# A nanobody against an Immunity protein 30 domain-containing protein

A lone tryptophan stood out in the site on this target, an Immunity protein 30 domain-containing protein. It lay in a helical region with a valine and a methionine, beside loops rich in aspartate and glutamate.

Target sequence: MLTKDDMLVALHDAITEDQEFELADEIVDAMEASPQPFDLVAPILELIANHPEVDFGSPGELVHFVEKFYHQGYEDLLLESVLKSPTVHNIWMLHRCYNDNDPNLVRQIQTLVGELKKDKTLDSQVRSMIEDLTW

Starting nanobody: EVQLVESGGGLVQAGGSLGLSCSASGLTFSLHNMGWYRQAPGKQREFVARINVNDGTIYADTVKGRFTISRDNAKNTVYLQMNSLKPEDTAVYYCSSKRYFEPRYWGQGTLVTVSS

Structure prediction before any mutation:
Amino acid sequence: MLTKDDMLVALHDAITEDQEFELADEIVDAMEASPQPFDLVAPILELIANHPEVDFGSPGELVHFVEKFYHQGYEDLLLESVLKSPTVHNIWMLHRCYNDNDPNLVRQIQTLVGELKKDKTLDSQVRSMIEDLTW
Amino acid sequence: EVQLVESGGGLVQAGGSLGLSCSASGLTFSLHNMGWYRQAPGKQREFVARINVNDGTIYADTVKGRFTISRDNAKNTVYLQMNSLKPEDTAVYYCSSKRYFEPRYWGQGTLVTVSS
């Protein structure tokens, strides 16, 4: 059985030379069969945040995996990740949560987006993404 | 309709140089990462170079130092300058465009033949 560390190594190895993401089905199966699959959510969000130039898909296997934990702690970890390291991809993930229209979560998301809009040092591609979406 | 049209392919001697260009239409060019891929006979298509919307560049190890990608947003055109060409560079070269959350688009390809 793959360990958590082995799975995380495989995720980093799935980043291709052209900054795409190609994850083998066997690794996805191992992640879903992990005894504690939620423990992979924070490292996956960190991987996404630390590789802003990588196209992880639309939505891709990683997003599908973490969204299984929506209302189980995923959204809180995502908010924290976006606050620390906003990227085009994790802003888009945040907007997917926004579209569910949970009133408490919508308010938290709007507060975070408002703070990002005030940040004059925000990456221009991230700013463009925020401005292209409806919040 | 998105269209990517490559030009500049041809026959060149080993050690020579060749410039490729790719004109794009039907998309907002300045918002797309642009790239070049190549496919030699009997081989899988492989990455060559990419230029991001912020002009950051990425090259395959096999072409680093010999190839240069550039873009002109006013002309909706991406370029690939290929220097110190080798017979191993012989391939059909494809232009590619990608914007987050949209499909990747491909050109029809232009043949580059490097003779020894």
């Amino acid at each position: 059985m793959l360990t958590k560390d082995d799975m995380l190594v495989a995720l980093h190895d799935a980043i291709t030379e052209d900054q795409e993401f190609e994850l083998a089905d066997e690794i996805v199966d191992a992640m879903e069969a992990s005894p504690q699959p939620f423990d992979l959510v924070a490292p996956i969000l960190e991987l996404i945040a630390n590789h802003p130039e990588v196209d992880f898909g639309s939505p891709g296997e990683l997003v599908h995996f973490v969204e299984k934990f929506y209302h189980q702690g995923y959204e809180d970890l995502l908010l924290e990740s976006v606050l620390k390291s906003p990227t085009v991809h994790n802003i888009w993930m945040l907007h997917r949560c926004y579209n569910d229209n949970d009133p408490n979560l919508v308010r938290q998301i709007q507060t975070l987006v408002g703070e990002l809009k005030k940040d004059k040092t925000l990456d221009s591609q991230v700013r463009s993404m925020i401005e292209d979406l409806t919040w | 309709e998105v269209q990517l049209v490559e030009s500049g392919g041809g026959l060149v001697q080993a050690g020579g140089s060749l410039g490729l260009s790719c004109s794009a239409s039907g998309l907002t060019f300045s918002l797309h990462n642009m790239g070049w891929y190549r496919q030699a006979p009997g081989k899988q298509r492989e990455f060559v170079a990419r230029i991001n919307v912020n002009d950051g560049t990425i090259y395959a190890d096999t072409v680093k130092g010999r190839f240069t990608i550039s873009r002109d947003n006013a002309k909706n055109t991406v370029y690939l300058q290929m220097n110190s060409l080798k017979p191993e560079d012989t391939a059909v070269y494809y232009c590619s465009s990608k914007r987050y959350f949209e499909p990747r688009y491909w050109g029809q390809g232009t043949l580059v033949t490097v003779s020894s």

All structures and binding outcomes here came from prediction, and none was measured. Residues are numbered sequentially along each chain, not by an antibody scheme.

At the start, the binder's Phe101 rested against target Trp92, while its Lys98, Arg99 and Arg104 formed salt bridges with target Asp55, Asp132 and Glu20. Each step was compared with the working design, the best one up to that point.

1. Swapping Arg50 to Asn in CDR2 and Phe101 to Asn in CDR3 was computed to be unfavorable. Arg50 had hydrogen-bonded to the backbone of target Asp18 and Glu53, and Phe101 had covered target Ser58, Trp92 and Met129. Asparagine offers neither that reach nor that nonpolar surface, but the variant could not be placed reliably, and neither swap could be blamed alone.

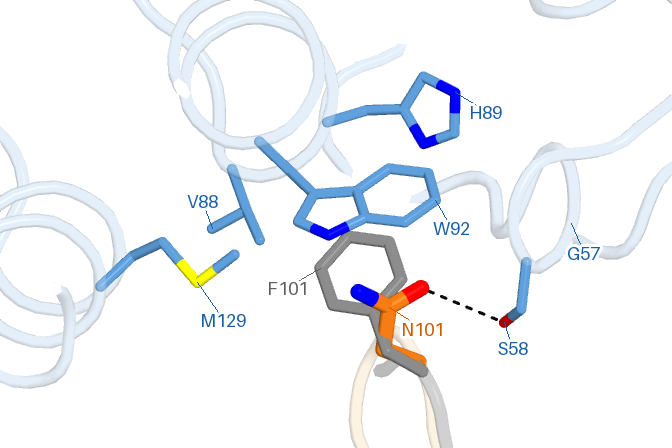
Phe101 to Asn near target Ser58, Trp92 and Met129, with the old side chain gray, the new one orange and target residues blue. Throughout, dashed lines are the polar contacts of just the one model drawn; the description keeps to bonds found in a majority of the models.

2. Arg50 to His, again with Phe101 to Asn, came out behind in the prediction. The same two anchoring side chains were gone, and no dependable pose showed what their replacements did. The starting nanobody remained the working design.

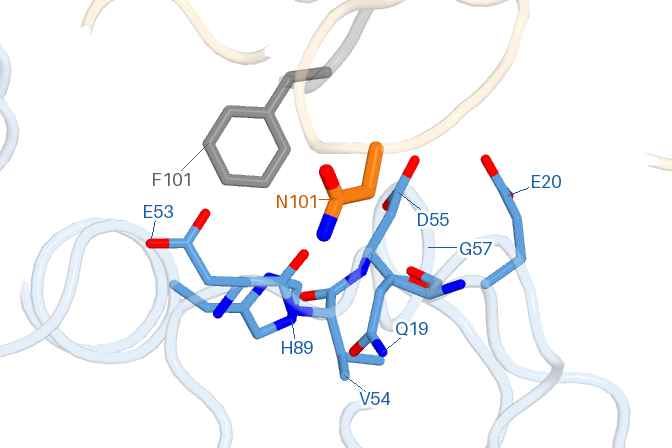
Phe101 to Asn, laid onto the earlier pose, with target Asp55, Gly57 and His89.

3. Val53 to His in CDR2 was predicted to boost binding greatly and was carried forward. Valine had only leaned on target Gln125, whereas histidine also lay against target Asp123 and hydrogen-bonded to it. A larger, polar ring probably suited these polar neighbors. Binder Leu31 also gained contacts with target Ser124, Gln125 and Ser128, although binder Tyr37 lost its packing against target Asp18.

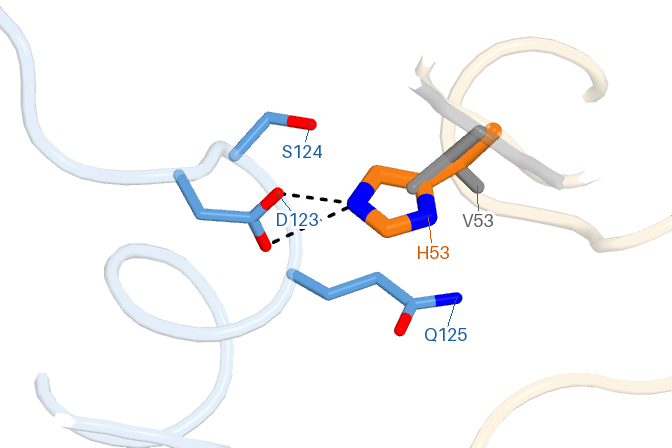
Val53 to His beside target Asp123, Ser124 and Gln125, with the old binder laid onto the new pose.

4. With Asn33 to Arg in CDR1, computed binding went down. A hydrogen bond to target Gln125 gave way to one with the backbone of target Glu53. Binder Arg50 already held that backbone, so a second arginine may have crowded the spot.

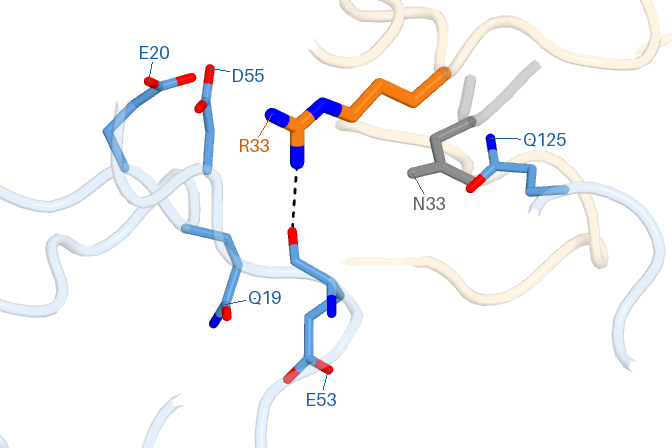
Asn33 to Arg among target Glu20, Glu53 and Gln125.

5. Leu31 to Ser in CDR1 was expected to give a weaker binder. The backbone hydrogen bond to target Gln125 survived, but packing against target Ser124 and Ser128 disappeared. Binder Asn33, His53 and Arg99 each lost a contact too, suggesting that leucine helped seat the surrounding loops on this helix.

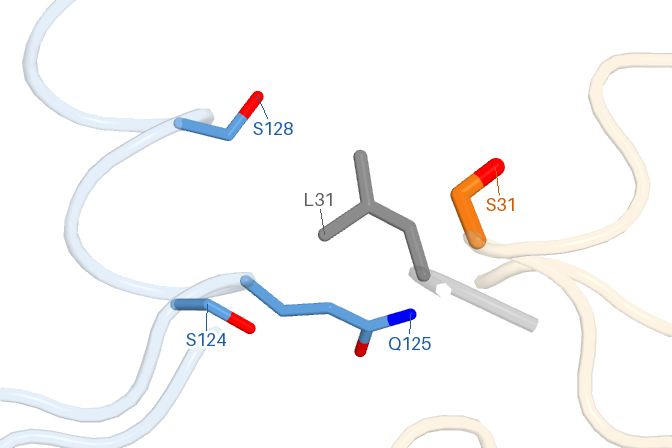
Leu31 to Ser beside target Ser124, Gln125 and Ser128.

6. Asn52 to Asp in CDR2 left computed binding about level and was not kept. Asparagine had only grazed target Glu53, and aspartate put a like charge near it. Binder Asn54 gained a hydrogen bond to target Asp123 while binder Arg50 lost one to target Asp18, so the changes may have offset each other.

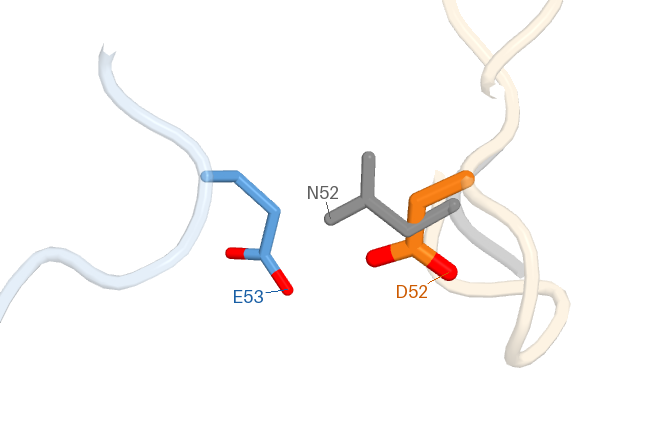
Asn52 to Asp next to target Glu53.

7. Arg104 to Tyr in CDR3 came out ahead in the prediction and entered the working design. The salt bridge to target Glu20 became a hydrogen bond plus packing, which may have fitted better than a flexible charged chain. Binder Lys98 also settled against target Asp55, and binder Tyr100 gained packing and a hydrogen bond with target Ser128.

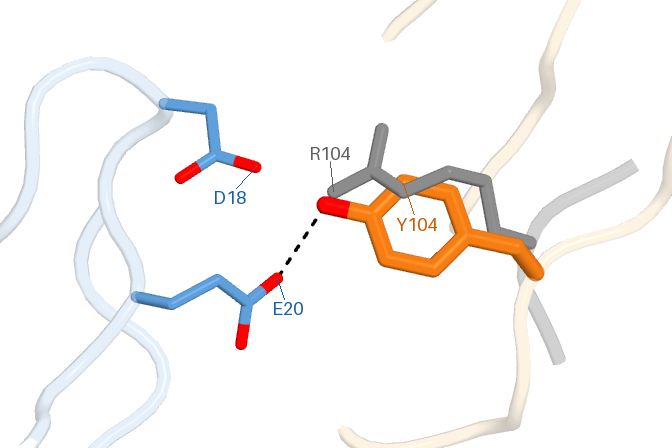
Arg104 to Tyr near target Asp18 and Glu20.

8. Two swaps in the binder's CDR2, Asp55 to Gly and Ile58 to Trp, were together computed to be favorable, and both were kept. Position 55 had no lasting target contact before or after. Tryptophan retained isoleucine's contact with target Gln19 and extended to target Glu53, which binder Asn52 stopped packing against. The broader ring may have helped, as may shedding a negative charge near an acidic target, but the effects were not separated.

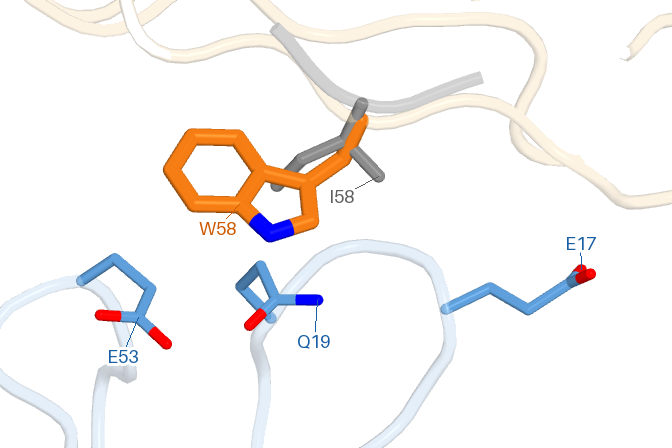
Ile58 to Trp with target Glu17, Gln19 and Glu53.

9. Pairing Asn33 to Arg with Arg50 to His made little difference to predicted binding, and the working design stood. Arg33 gave up target Gln125 but formed a salt bridge with target Glu20 and took over Arg50's bond to the Glu53 backbone. His50 lay against target Asp18 and hydrogen-bonded to Gln19. One arginine seemed to stand in for the other.

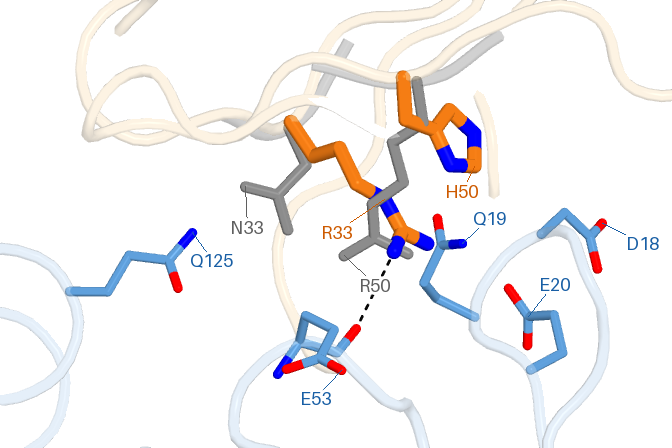
Arg50 to His and Asn33 to Arg among target Asp18, Gln19, Glu20 and Glu53.

10. Asn33 to Arg, combined with Asn54 to Asp in CDR2, was predicted to diminish binding sharply. Arg33 again traded target Gln125 for the Glu53 backbone, and binder Arg50 lost its own bond there. Position 54, previously just brushing target Asp123, now set a negative charge beside it. Competition between arginines and repulsion between acids could both have contributed.

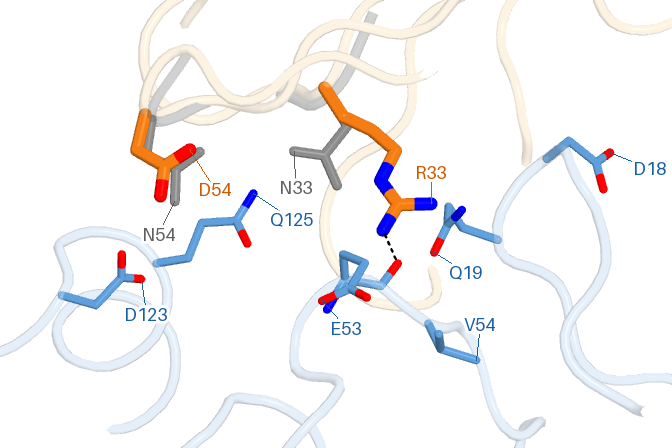
Asn33 to Arg and Asn54 to Asp with target Glu53, Asp123 and Gln125.

11. Arg50 to His alone came out far behind in the prediction. The side chain that had bridged the backbone of target Asp18 and Glu53 was gone, and no trustworthy pose emerged. This supported the idea that Arg33 had covered for the shorter histidine in step 9.

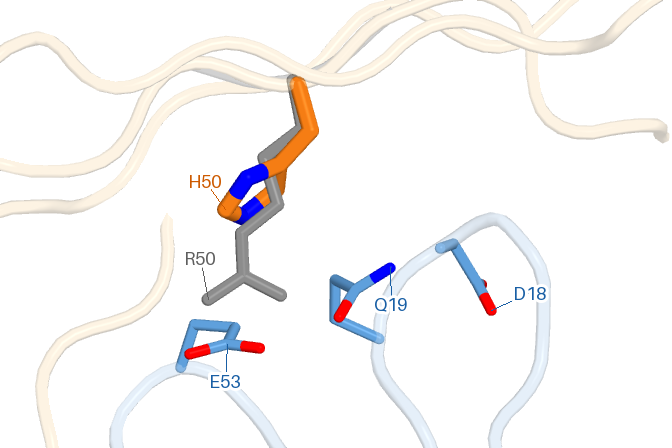
Arg50 to His, laid onto the earlier pose, near target Asp18, Gln19 and Glu53.

12. With Asn33 to Arg alone, computed binding went down steeply. Arginine reached target Glu20 and the Glu53 backbone, but the bond to target Gln125 was lost, as was binder Lys98's packing against target Asp55. Arg33 had made the same contacts harmlessly in step 9, so the trouble probably lay in having it alongside Arg50.

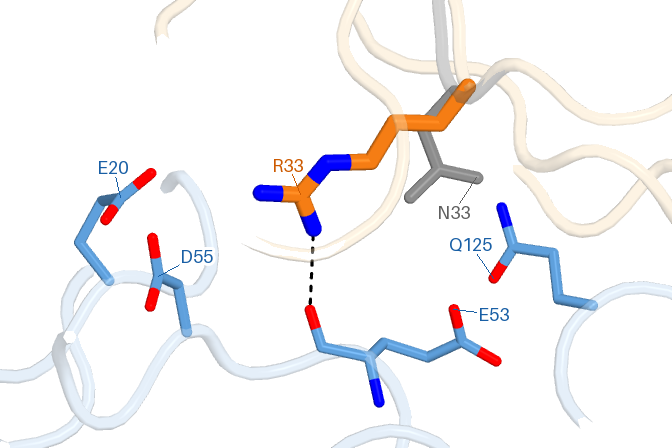
Asn33 to Arg with target Glu20, Glu53, Asp55 and Gln125.

13. Asn52 to Asp, repeated on the updated working design, was expected to give a much weaker binder. Asparagine had still made only glancing contact with target Glu53, and the variant's placement was too uncertain to explain the difference from step 6. Possibly binder Trp58, now against Glu53, left the two acids less room to avoid each other.

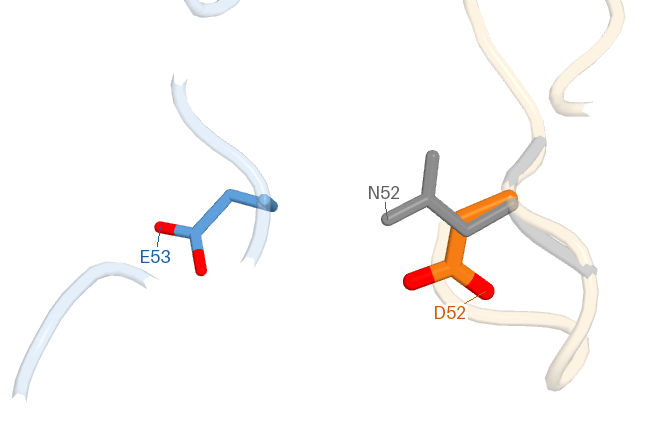
Asn52 to Asp beside target Glu53.

14. Leu31 to Lys was computed to be strongly unfavorable. Like serine, lysine kept the backbone bond to target Gln125 but lost the packing against Ser124 and Ser128. Binder Asn33 and Lys98 lost contacts, and binder Tyr100 shifted toward target Asp55 and His89. Leucine's branched, nonpolar shape appeared to matter more than length or charge.

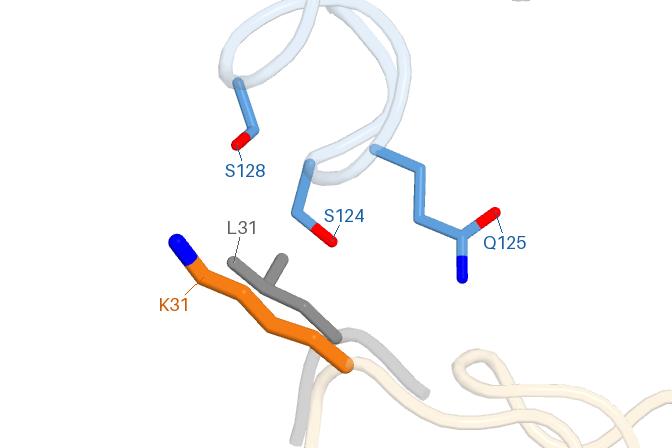
Leu31 to Lys near target Ser124, Gln125 and Ser128.

15. Asn33 to Arg, with Tyr100 to Pro in CDR3, fell far behind in the prediction. Tyrosine had nestled against target Val88, Ser128 and Met129 and hydrogen-bonded to Ser128, Met129 and Asp132. Proline, which cannot donate a hydrogen bond, only touched target Val88 and Gln125. Arg33 repeated its contacts from step 12, where it was already costly alone, so proline's share was unknown.

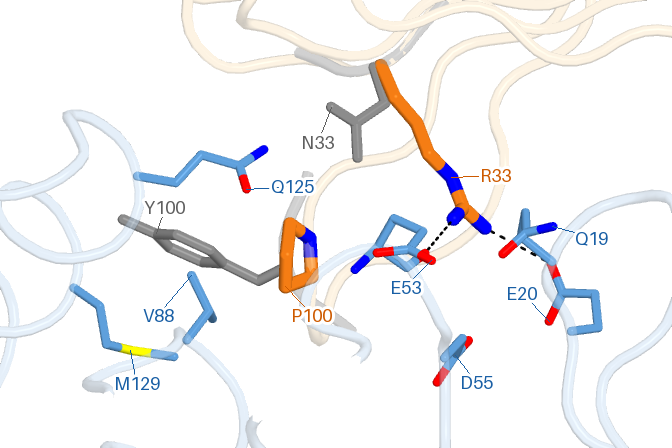
Tyr100 to Pro and Asn33 to Arg among target Glu20, Glu53, Val88, Gln125 and Met129.

The best design overall emerged from step 8 and was predicted to bind far better than the start. It carried Val53 to His, Asp55 to Gly, Ile58 to Trp and Arg104 to Tyr, and its interface was modelled with confidence.

Final nanobody: EVQLVESGGGLVQAGGSLGLSCSASGLTFSLHNMGWYRQAPGKQREFVARINHNGGTWYADTVKGRFTISRDNAKNTVYLQMNSLKPEDTAVYYCSSKRYFEPYYWGQGTLVTVSS

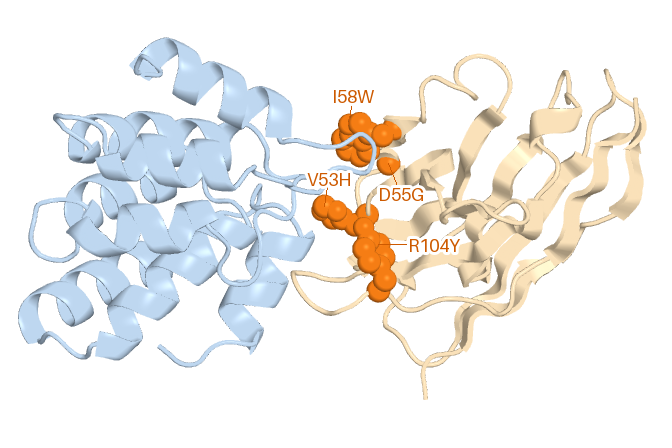
The final complex, with the target pale blue, the binder pale orange and side chains that differ from the start as orange spheres.

Against the target's helices, the predictions favored nonpolar packing edged with hydrogen bonds. Binder Leu31 fitted target Ser124 and Ser128, Asn33 bonded to target Gln125, and His53, the clearest single gain, engaged target Asp123 and Gln125. The binder's aromatic Tyr100 and Phe101 together covered target Val88, His89, Trp92 and Met129, though neither was changed alone.

Along the acidic loops, the predictions favored one arginine at the target's Glu53 backbone, supplied by binder Arg50, and a tyrosine at 104 against target Glu20. They also favored binder Trp58 together with Gly55. Binder Tyr37 and Phe47 on target Glu17 and Asp18, and the salt bridges of binder Lys98 and Arg99, supported the interface but went untested.

The changes to avoid were serine or lysine at binder position 31, arginines at both 33 and 50, and loss of Arg50 without a substitute. New acids beside target Glu53 or Asp123 were at best neutral. Although the site was acidic, well-placed rings and hydrogen bonds did more for predicted binding than added arginine or lysine.